Designing an antibody Fv against a cupin domain-containing protein

This site on a cupin domain-containing protein poses a mixed chemical problem. Its strands and loops expose aromatic rings, charged side chains and backbone groups close together, so a binder must cover oily surface while satisfying the polar atoms beside it.

Target sequence: MSIARLYTGDDGQSHIEEMSADSHPELASLQSTTGIVFRTFEPGYFSDWHTAPRRQFVITLEGEVEIGLGDGTLHRFGPGHAMLAEDLSGKGHTTRAVGDKPRVTATVPLSG

Starting Fv: VH: QVQLVQSGAEVKKPGASVKVSCKASGYGSSIYEVNWMRQAPGQGLEWMGWIFAYKGKTTYADKFQGRVTFTLDTSISTAYMELSRLRSDDTAVYYCARVGSMDWGYALAYWGQGTLVTVSS VL: DVVMTQSPLSLPVTLGQPASISCRSSQSPFDGNGTVERHWYLQKPGQSPQLLIYLTLLRASGVPDRFSGSGSGTDFTLKISRVEAEDVGVYYCMQYVKGRYTFGQGTKLEIK

This is the structural model for those sequences.
């Protein structure tokens, strides 16, 4: 299982770290949300540098995503991956739907 | 901070063509797609279609199919809309707009200032 | 062809009072993996439209919390809990589905 967080570091750059029950025990607790929305994105859909609009989980159900970070690295994720997006400030990240299938997501904004 | 700046107002005669430009600037403003809308005087918004940088795919609203052409020049971050065989009822303010990020779905987050095109004899 | 029907088309409101704008889509909201998005825009006098509510429920950046959205089935609603002078303008609902956008006719909100 792959769960990661995308956050703004002290350097003003977005970083990705893996989350586990050991490192993030809150994953085993009920978290308040404001809702859930499903999205479909065509292959090649690209969002240039941006920050997360709010703390939210983005779960990839189909297709693949490529996240670009300020250090020039590219990170690719596929079905079954969940990202806690919370890089609310700083340089942000880029996002691209990659592969030959549409990317289908469930987005779950957190309320607190 | 994405900003969309459109070309200036145009006055055209029936039967002519008009080409409106839309230039993106600001942090994170690389063009992936552009939507075009128009608004006739005193009327509501009407979607004309859009163009994607990916594979140059275009979608035109049925009403405009055959009269409108969208192009992109990604090297100068500029989209173009050309409407041909103008009629007086094409008099309108023409807007470009772009989606934000995937986080916003396909909502049109950024809008140009509009370009008035007047078609009169 | 999708038709978006707004009600009312003209909405005079006393300052400080609530306002509600309805929108009805001729298309069913879900048909499996083809997602339907619903959004609200405000066009203030002499200005370009601006995004107000996206994905039925979420406020765009800088939008005051007196604005809220809701929806179920083919119907969705924008509410203003207390109308202020700056809220004057034309409100448009909009639907996105499978590469196509459809706007409602607009609702002109005025202070009476």
């Amino acid at each position: 299982m792959s769960i990661a967080r995308l956050y703004t570091g002290d350097d003003g750059q977005s970083h990705i770290e893996e989350m586990s029950a050991d490192s993030h025990p809150e994953l085993a607790s009920l978290q308040s949300t404001t809702g859930i929305v499903f999205r479909t994105f065509e292959p090649g859909y690209f969002s240039d540098w941006h920050t997360a609009p709010r703390r939210q989980f983005v779960i990839t159900l189909e297709g693949e995503v490529e996240i670009g970070l300020g250090d020039g690295t590219l990170h690719r994720f596929g079905p079954g991956h969940a990202m806690l997006a919370e890089d609310l400030s700083g340089k942000g990240h880029t996002t691209r739907a990659v592969g030959d299938k549409p990317r289908v997501t469930a987005t779950v904004p957190l309320s607190g | 901070q994405v900003q969309l700046v459109q070309s200036g107002a145009e006055v055209k005669k029936p039967g002519a063509s008009v080409k409106v430009s839309c230039k993106a600037s600001g942090y994170g403003s690389s063009i992936y797609e552009v939507n075009w809308m128009r608004q006739a005087p005193g009327q509501g918004l009407e979607w004309m279609g859009w163009i994607f940088a990916y594979k140059g795919k275009t979608t035109y609203a049925d009403k405009f199919q055959g009269r409108v052409t969208f192009t992109l020049d990604t090297s100068i971050s500029t989209a173009y809309m050309e409407l041909s065989r103008l009629r007086s009822d094409d008099t309108a303010v023409y807007y470009c707009a772009r989606v934000g990020s995937m986080d916003w779905g396909y909502a049109l987050a950024y809008w140009g200032q509009g370009t008035l095109v007047t078609v009169s004899s | 062809d999708v038709v978006m029907t707004q009600s009312p088309l003209s909405l005079p409101v006393t300052l400080g009072q609530p306002a509600s704008i309805s929108c009805r889509s001729s298309q069913s909201p879900f048909d499996g993996n083809g997602t339907v998005e619903r959004h609200w825009y405000l066009q203030k006098p002499g200005q370009s439209p601006q995004l107000l509510i996206y994905l039925t429920l979420l406020r765009a950046s800088g939008v005051p919390d007196r604005f809220s959205g809701s929806g179920s089935g083919t119907d969705f609603t924008l509410k203003i809990s207390r109308v202020e002078a700056e809220d004057v303008g034309v409100y448009y609902c909009m639907q996105y589905v499978k590469g196509r956008y459809t706007f409602g006719q607009g609702t002109k909100l005025e202070i009476k």

Every structure here is predicted, and every binding outcome is inferred from those predictions without measurement. Antibody residues carry VH or VL and are numbered sequentially along each chain; unprefixed residues belong to the target. Each round is compared with the reference, the best design so far.

1. VH Ser30 hydrogen-bonds to Asp48, and VL Leu55 rests against Val37 and Arg39. What happens with VH S30M and VL L55I? The pair is expected to hurt. VL Ile55 keeps the same partners, while VH Met30 reaches Phe46 but gives up the side-chain hydrogen bond to Asp48, a plausible source of the loss.

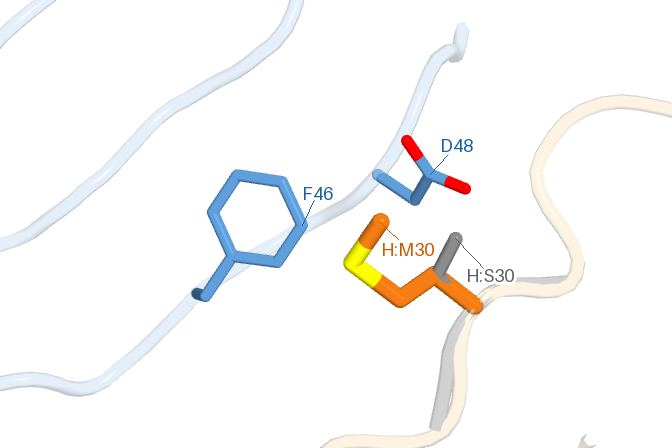
VH S30M beside Phe46 and Asp48, with the old side chain gray, the new one orange and target residues blue. Here and below, any dashes link polar atoms that lie close in one sampled model; a bond that most other predictions lack is treated as absent in the text.

2. Neither VL Pro29 nor VL Gly34 makes steady contact with the target, so what do VL P29L and G34F do? They are expected to help, and both enter the reference. VL Leu29 stays out of contact, but VL Phe34 lies against Phe38, Arg39 and Val104 and pairs its backbone with that of Thr40. Covering this strand surface probably supplies the gain, although the substitutions are not tested separately.

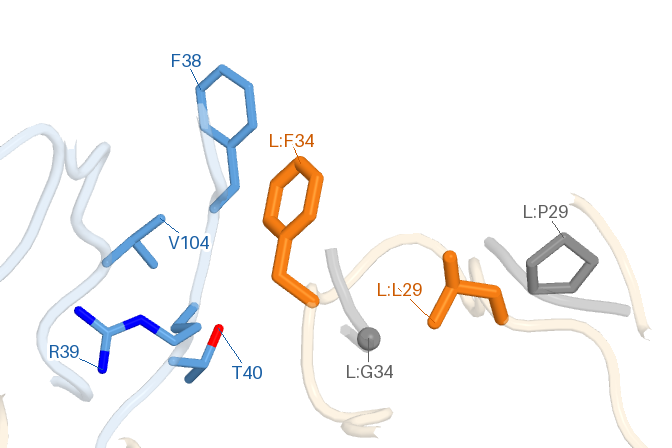
VL G34F and P29L with Phe38, Arg39, Thr40 and Val104.

3. How does VH S30T, at the serine bonded to Asp48, fare alongside VL T56D, at a position with no target partner? This combination is expected to help and is carried forward. VH Thr30 keeps both hydrogen bonds to Asp48 and adds contact with Phe46, suggesting that a hydroxyl plus a methyl suits this spot. VL Asp56 makes no lasting contact, though an indirect contribution is possible.

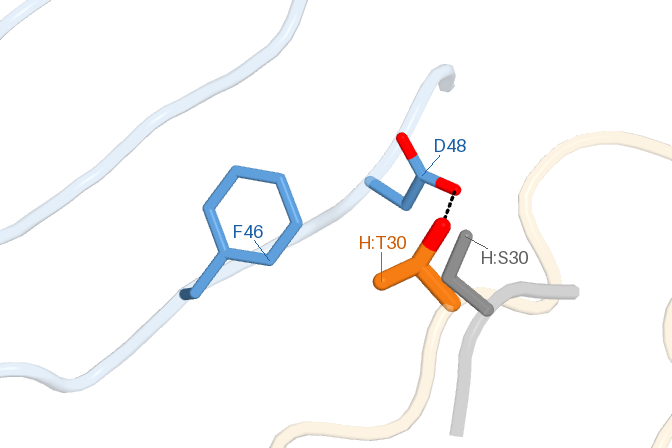
VH S30T with Phe46 and Asp48.

4. VH Met102 nestles among Phe41, Tyr45, Thr95, Arg96 and Ala97, while VH Thr30 spans Phe46 and Asp48. What follows from VH M102P with VH T30S? The change is expected to hurt. The proline loses Tyr45, Arg96 and Ala97, the serine keeps only a backbone bond to Asp48, and the Fv shifts on the target. A short, rigid ring may fit poorly where a flexible chain lay.

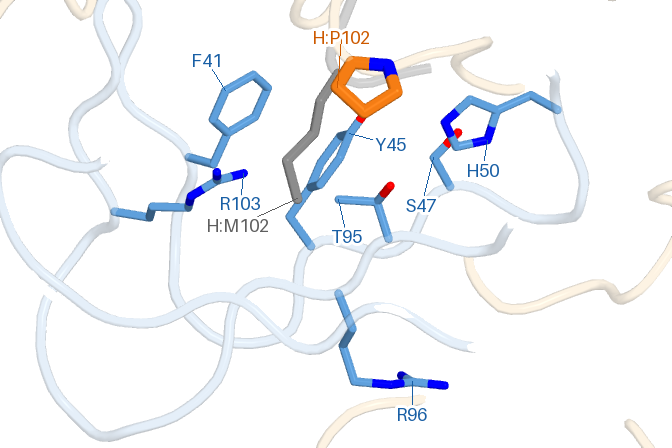
VH M102P amid Phe41, Tyr45, Ser47, His50 and Thr95.

5. VH Tyr106 lies against Phe41 and Tyr45 and bonds to the Glu42 backbone, whereas VH Ser29 only grazes Asp48. What of VH Y106L with VH S29G? Together they are expected to hurt badly. The glycine still grazes Asp48, but the leucine retains only a faint touch on Tyr45. Losing both the aromatic ring and its hydroxyl is the likelier cause.

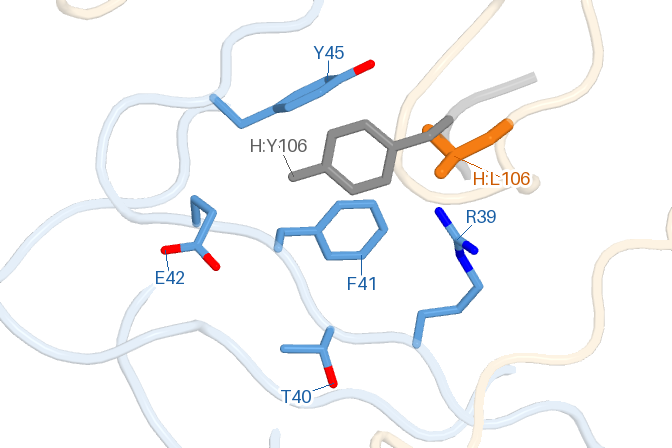
VH Y106L near Phe41, Glu42 and Tyr45.

6. Next to VH Met102 in its Phe41 and Tyr45 niche, VH Asp103 touches Pro53 and hydrogen-bonds to Gln56. How does the site take VH M102E and D103E? The two glutamates are expected to hurt. VH Glu102 forms a salt bridge with Arg103, and VH Glu103 with Arg39 and Arg54. However, the Gln56 bond disappears and VL Phe34 loses Arg39 and Val104, costs that may outweigh the new charge pairs.

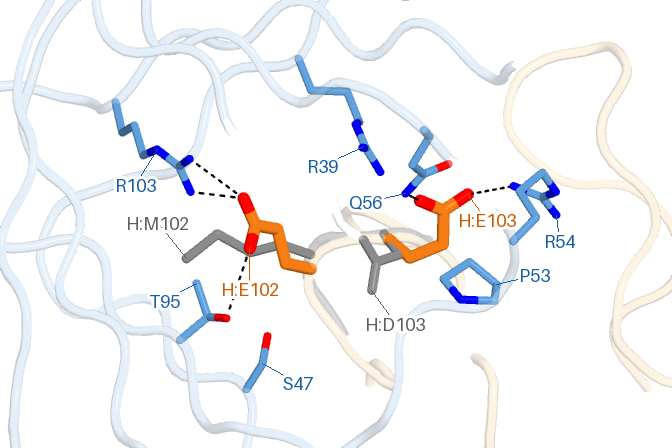
VH M102E and D103E with Arg39, Arg54, Gln56 and Arg103.

7. VH Tyr32 covers Gly44, Tyr45 and Phe46, and VH Ser101 touches His50 while its backbone bonds to Tyr45. Where do VH Y32R and S101T lead? They are expected to hurt a great deal. The arginine loses Gly44, whereas the threonine keeps its partners and adds Ser47. These modest contact changes do not explain so large a drop.

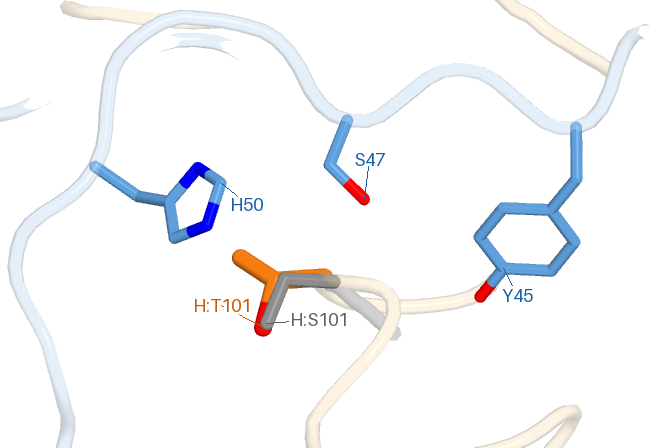
VH S101T with Tyr45, Ser47 and His50.

8. What if VH T30S and VL F34G restore two starting residues, replacing the threonine on Phe46 and Asp48 and the ring on Phe38, Arg39 and Val104? Reverting is expected to hurt. The serine holds Asp48 without Phe46, and the glycine merely brushes Thr40. This supports a role for at least one of the two removed side chains.

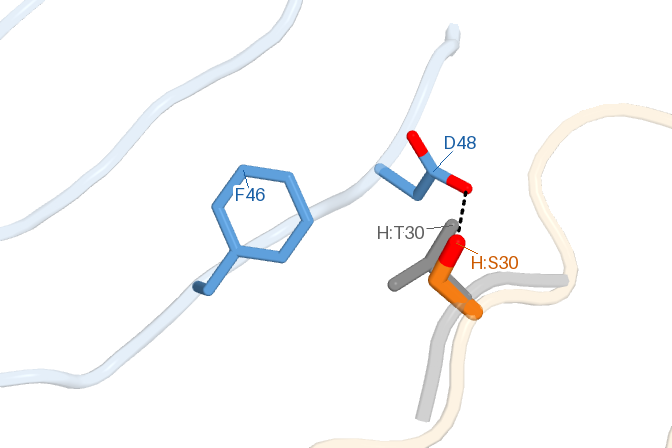
VH T30S with Phe46 and Asp48.

9. VH Phe52 and VL Lys98 have no persistent target partners. Do VH F52R and VL K98R matter? They are expected to help, and the reference takes on both. VH Arg52 just reaches Glu42, and VL Arg98 remains out of contact. Attraction to the glutamate is conceivable, but the contacts offer little explanation.

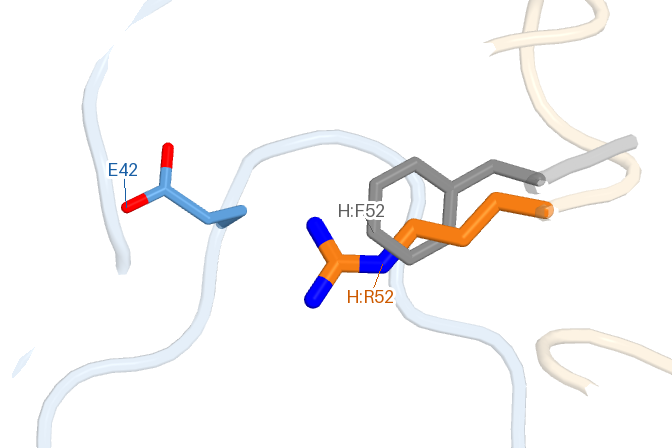
VH F52R with Glu42.

10. VH Gly100 has no regular contact, while VH Ser101 engages Tyr45 and His50. What comes of enlarging both through VH G100L and S101Y? This round is expected to hurt severely. The leucine finds no partner, and the tyrosine loses the Tyr45 bond and His50 contact, only skimming the surface. Its ring is probably too bulky here.

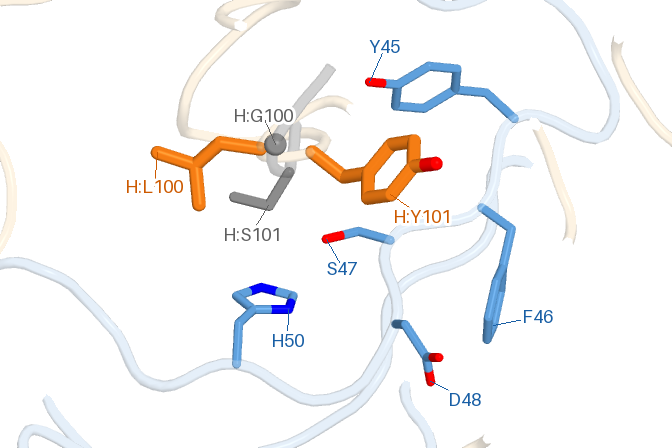
VH S101Y and G100L with Tyr45, Phe46, Ser47, Asp48 and His50.

11. And if VH G100L, at that same free glycine, accompanies VH M102E, at the methionine lying between Phe41, Tyr45 and the Thr95 strand? Predicted binding is about unchanged. The leucine makes glancing contacts, while the glutamate keeps Phe41 and Thr95, adds backbone bonds and pairs with Arg103. Polar gains may offset lost packing. The result also points toward VH D103E and S101Y as the liabilities in rounds 6 and 10.

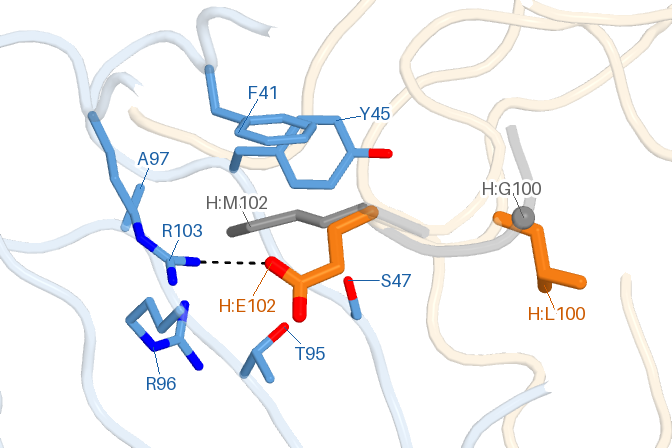
VH M102E and G100L with Phe41, Tyr45, Thr95 and Arg103.

12. VH Gly28 lightly touches Asp48 and Trp49, and the backbone of VL Asn33 bonds to Thr40. What is the effect of VH G28V with VL N33L? It is expected to hurt sharply. The valine meets Asp48 and the leucine meets Thr40, but that backbone bond goes, and VH Thr30 loses its packing and its side-chain bond to Asp48. The valine may displace its own loop.

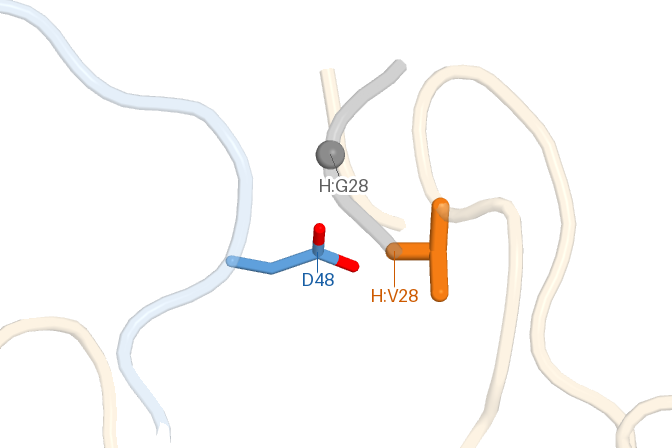
VH G28V with Asp48, the old binder laid onto the new pose.

13. With VH Thr30 on Phe46 and Asp48, and VH Ser101 on Tyr45 and His50, how do VH T30S and S101I compare? These substitutions are expected to hurt. The isoleucine adds Ser47, yet the serine misses Phe46 and VH Tyr32 leaves Gly44 and Tyr45. Extra bulk at VH 101 may disturb neighboring packing, though the blame cannot be divided.

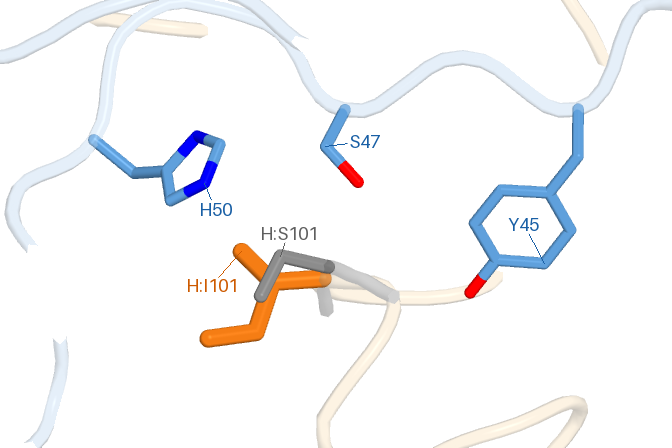
VH S101I with Tyr45, Ser47 and His50.

14. What happens when VH T30N replaces the threonine at Phe46 and Asp48, and VL F34D replaces the ring beside Phe38, Arg39 and Val104? The exchange is expected to hurt. The asparagine retains Asp48 but not Phe46, and the aspartate makes no stable contact despite the nearby arginine. That patch appears to prefer nonpolar coverage to an opposite charge.

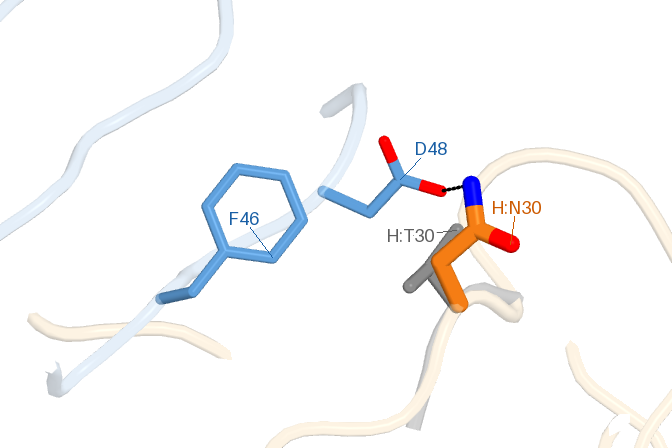
VH T30N with Phe46 and Asp48.

15. VH Met102 reaches as far as Arg96 and Ala97, and VL Asn33 bonds to Thr40. How do VH M102D and VL N33F fare? They are expected to hurt. The aspartate hydrogen-bonds to Ser47, His50 and Thr95 but loses Arg96 and Ala97, while the phenylalanine trades the backbone bond for contact with Thr40 and Pro102. Enclosing a charge without glutamate's bridge to Arg103 may be costly.

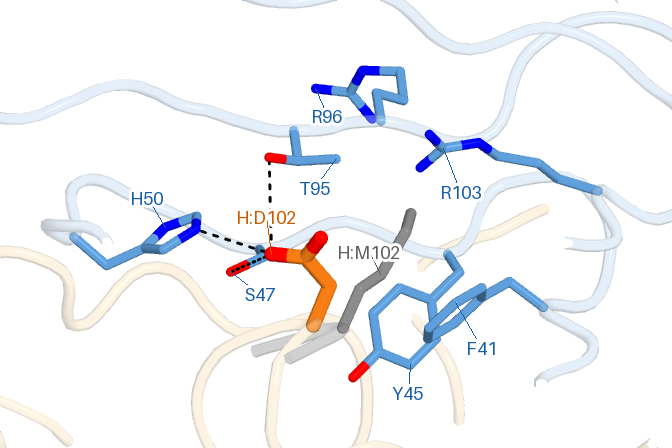
VH M102D amid Phe41, Tyr45, Ser47, His50 and Thr95.

16. What does trimming do, when VH S101G removes the side chain on His50 and VH M102S shortens the one on Phe41 and Tyr45? It is expected to hurt greatly. The glycine loses the Tyr45 bond, and the serine rests on His50 and Thr95 without those two rings. The Fv shifts, and VH Tyr27 releases Trp49 and Lys91, suggesting that the trimmed residues position the wider interface.

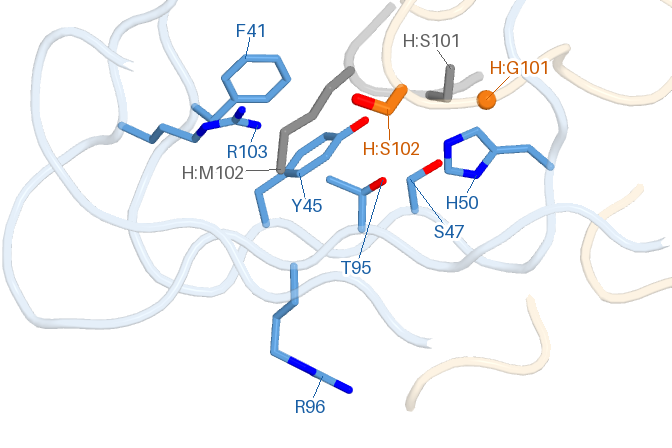
VH M102S and S101G with Phe41, Tyr45, Ser47, His50 and Thr95.

The best design is the reference from round 9, carrying VH S30T and F52R with VL P29L, G34F, T56D and K98R. It is predicted to bind far better than the start, with a confidently modelled interface.

Final Fv: VH: QVQLVQSGAEVKKPGASVKVSCKASGYGSTIYEVNWMRQAPGQGLEWMGWIRAYKGKTTYADKFQGRVTFTLDTSISTAYMELSRLRSDDTAVYYCARVGSMDWGYALAYWGQGTLVTVSS VL: DVVMTQSPLSLPVTLGQPASISCRSSQSLFDGNFTVERHWYLQKPGQSPQLLIYLDLLRASGVPDRFSGSGSGTDFTLKISRVEAEDVGVYYCMQYVRGRYTFGQGTKLEIK

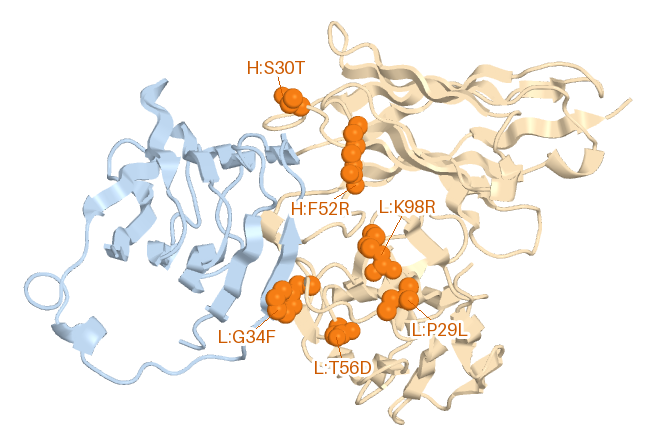
The final complex, with the target pale blue, the binder pale orange and side chains that differ from the start as orange spheres.

The predictions favor a core of VH Tyr32, Met102 and Tyr106 around the target's Phe41, Tyr45 and Phe46, with a small serine at VH 101. Glutamate at VH 102 is tolerated in one pairing. On the flanks, they favor threonine at VH 30, serving both Phe46 and Asp48, and an aromatic ring at VL 34, with backbone bonds from VL 33 and 34 to Thr40. Although the evidence comes from paired substitutions, it argues against bulk at VH 28 or 101, short or rigid residues at VH 102, large nonpolar residues at VL 33, and replacing the core tyrosines. Extra salt bridges bring no predicted gain here when they cost existing packing.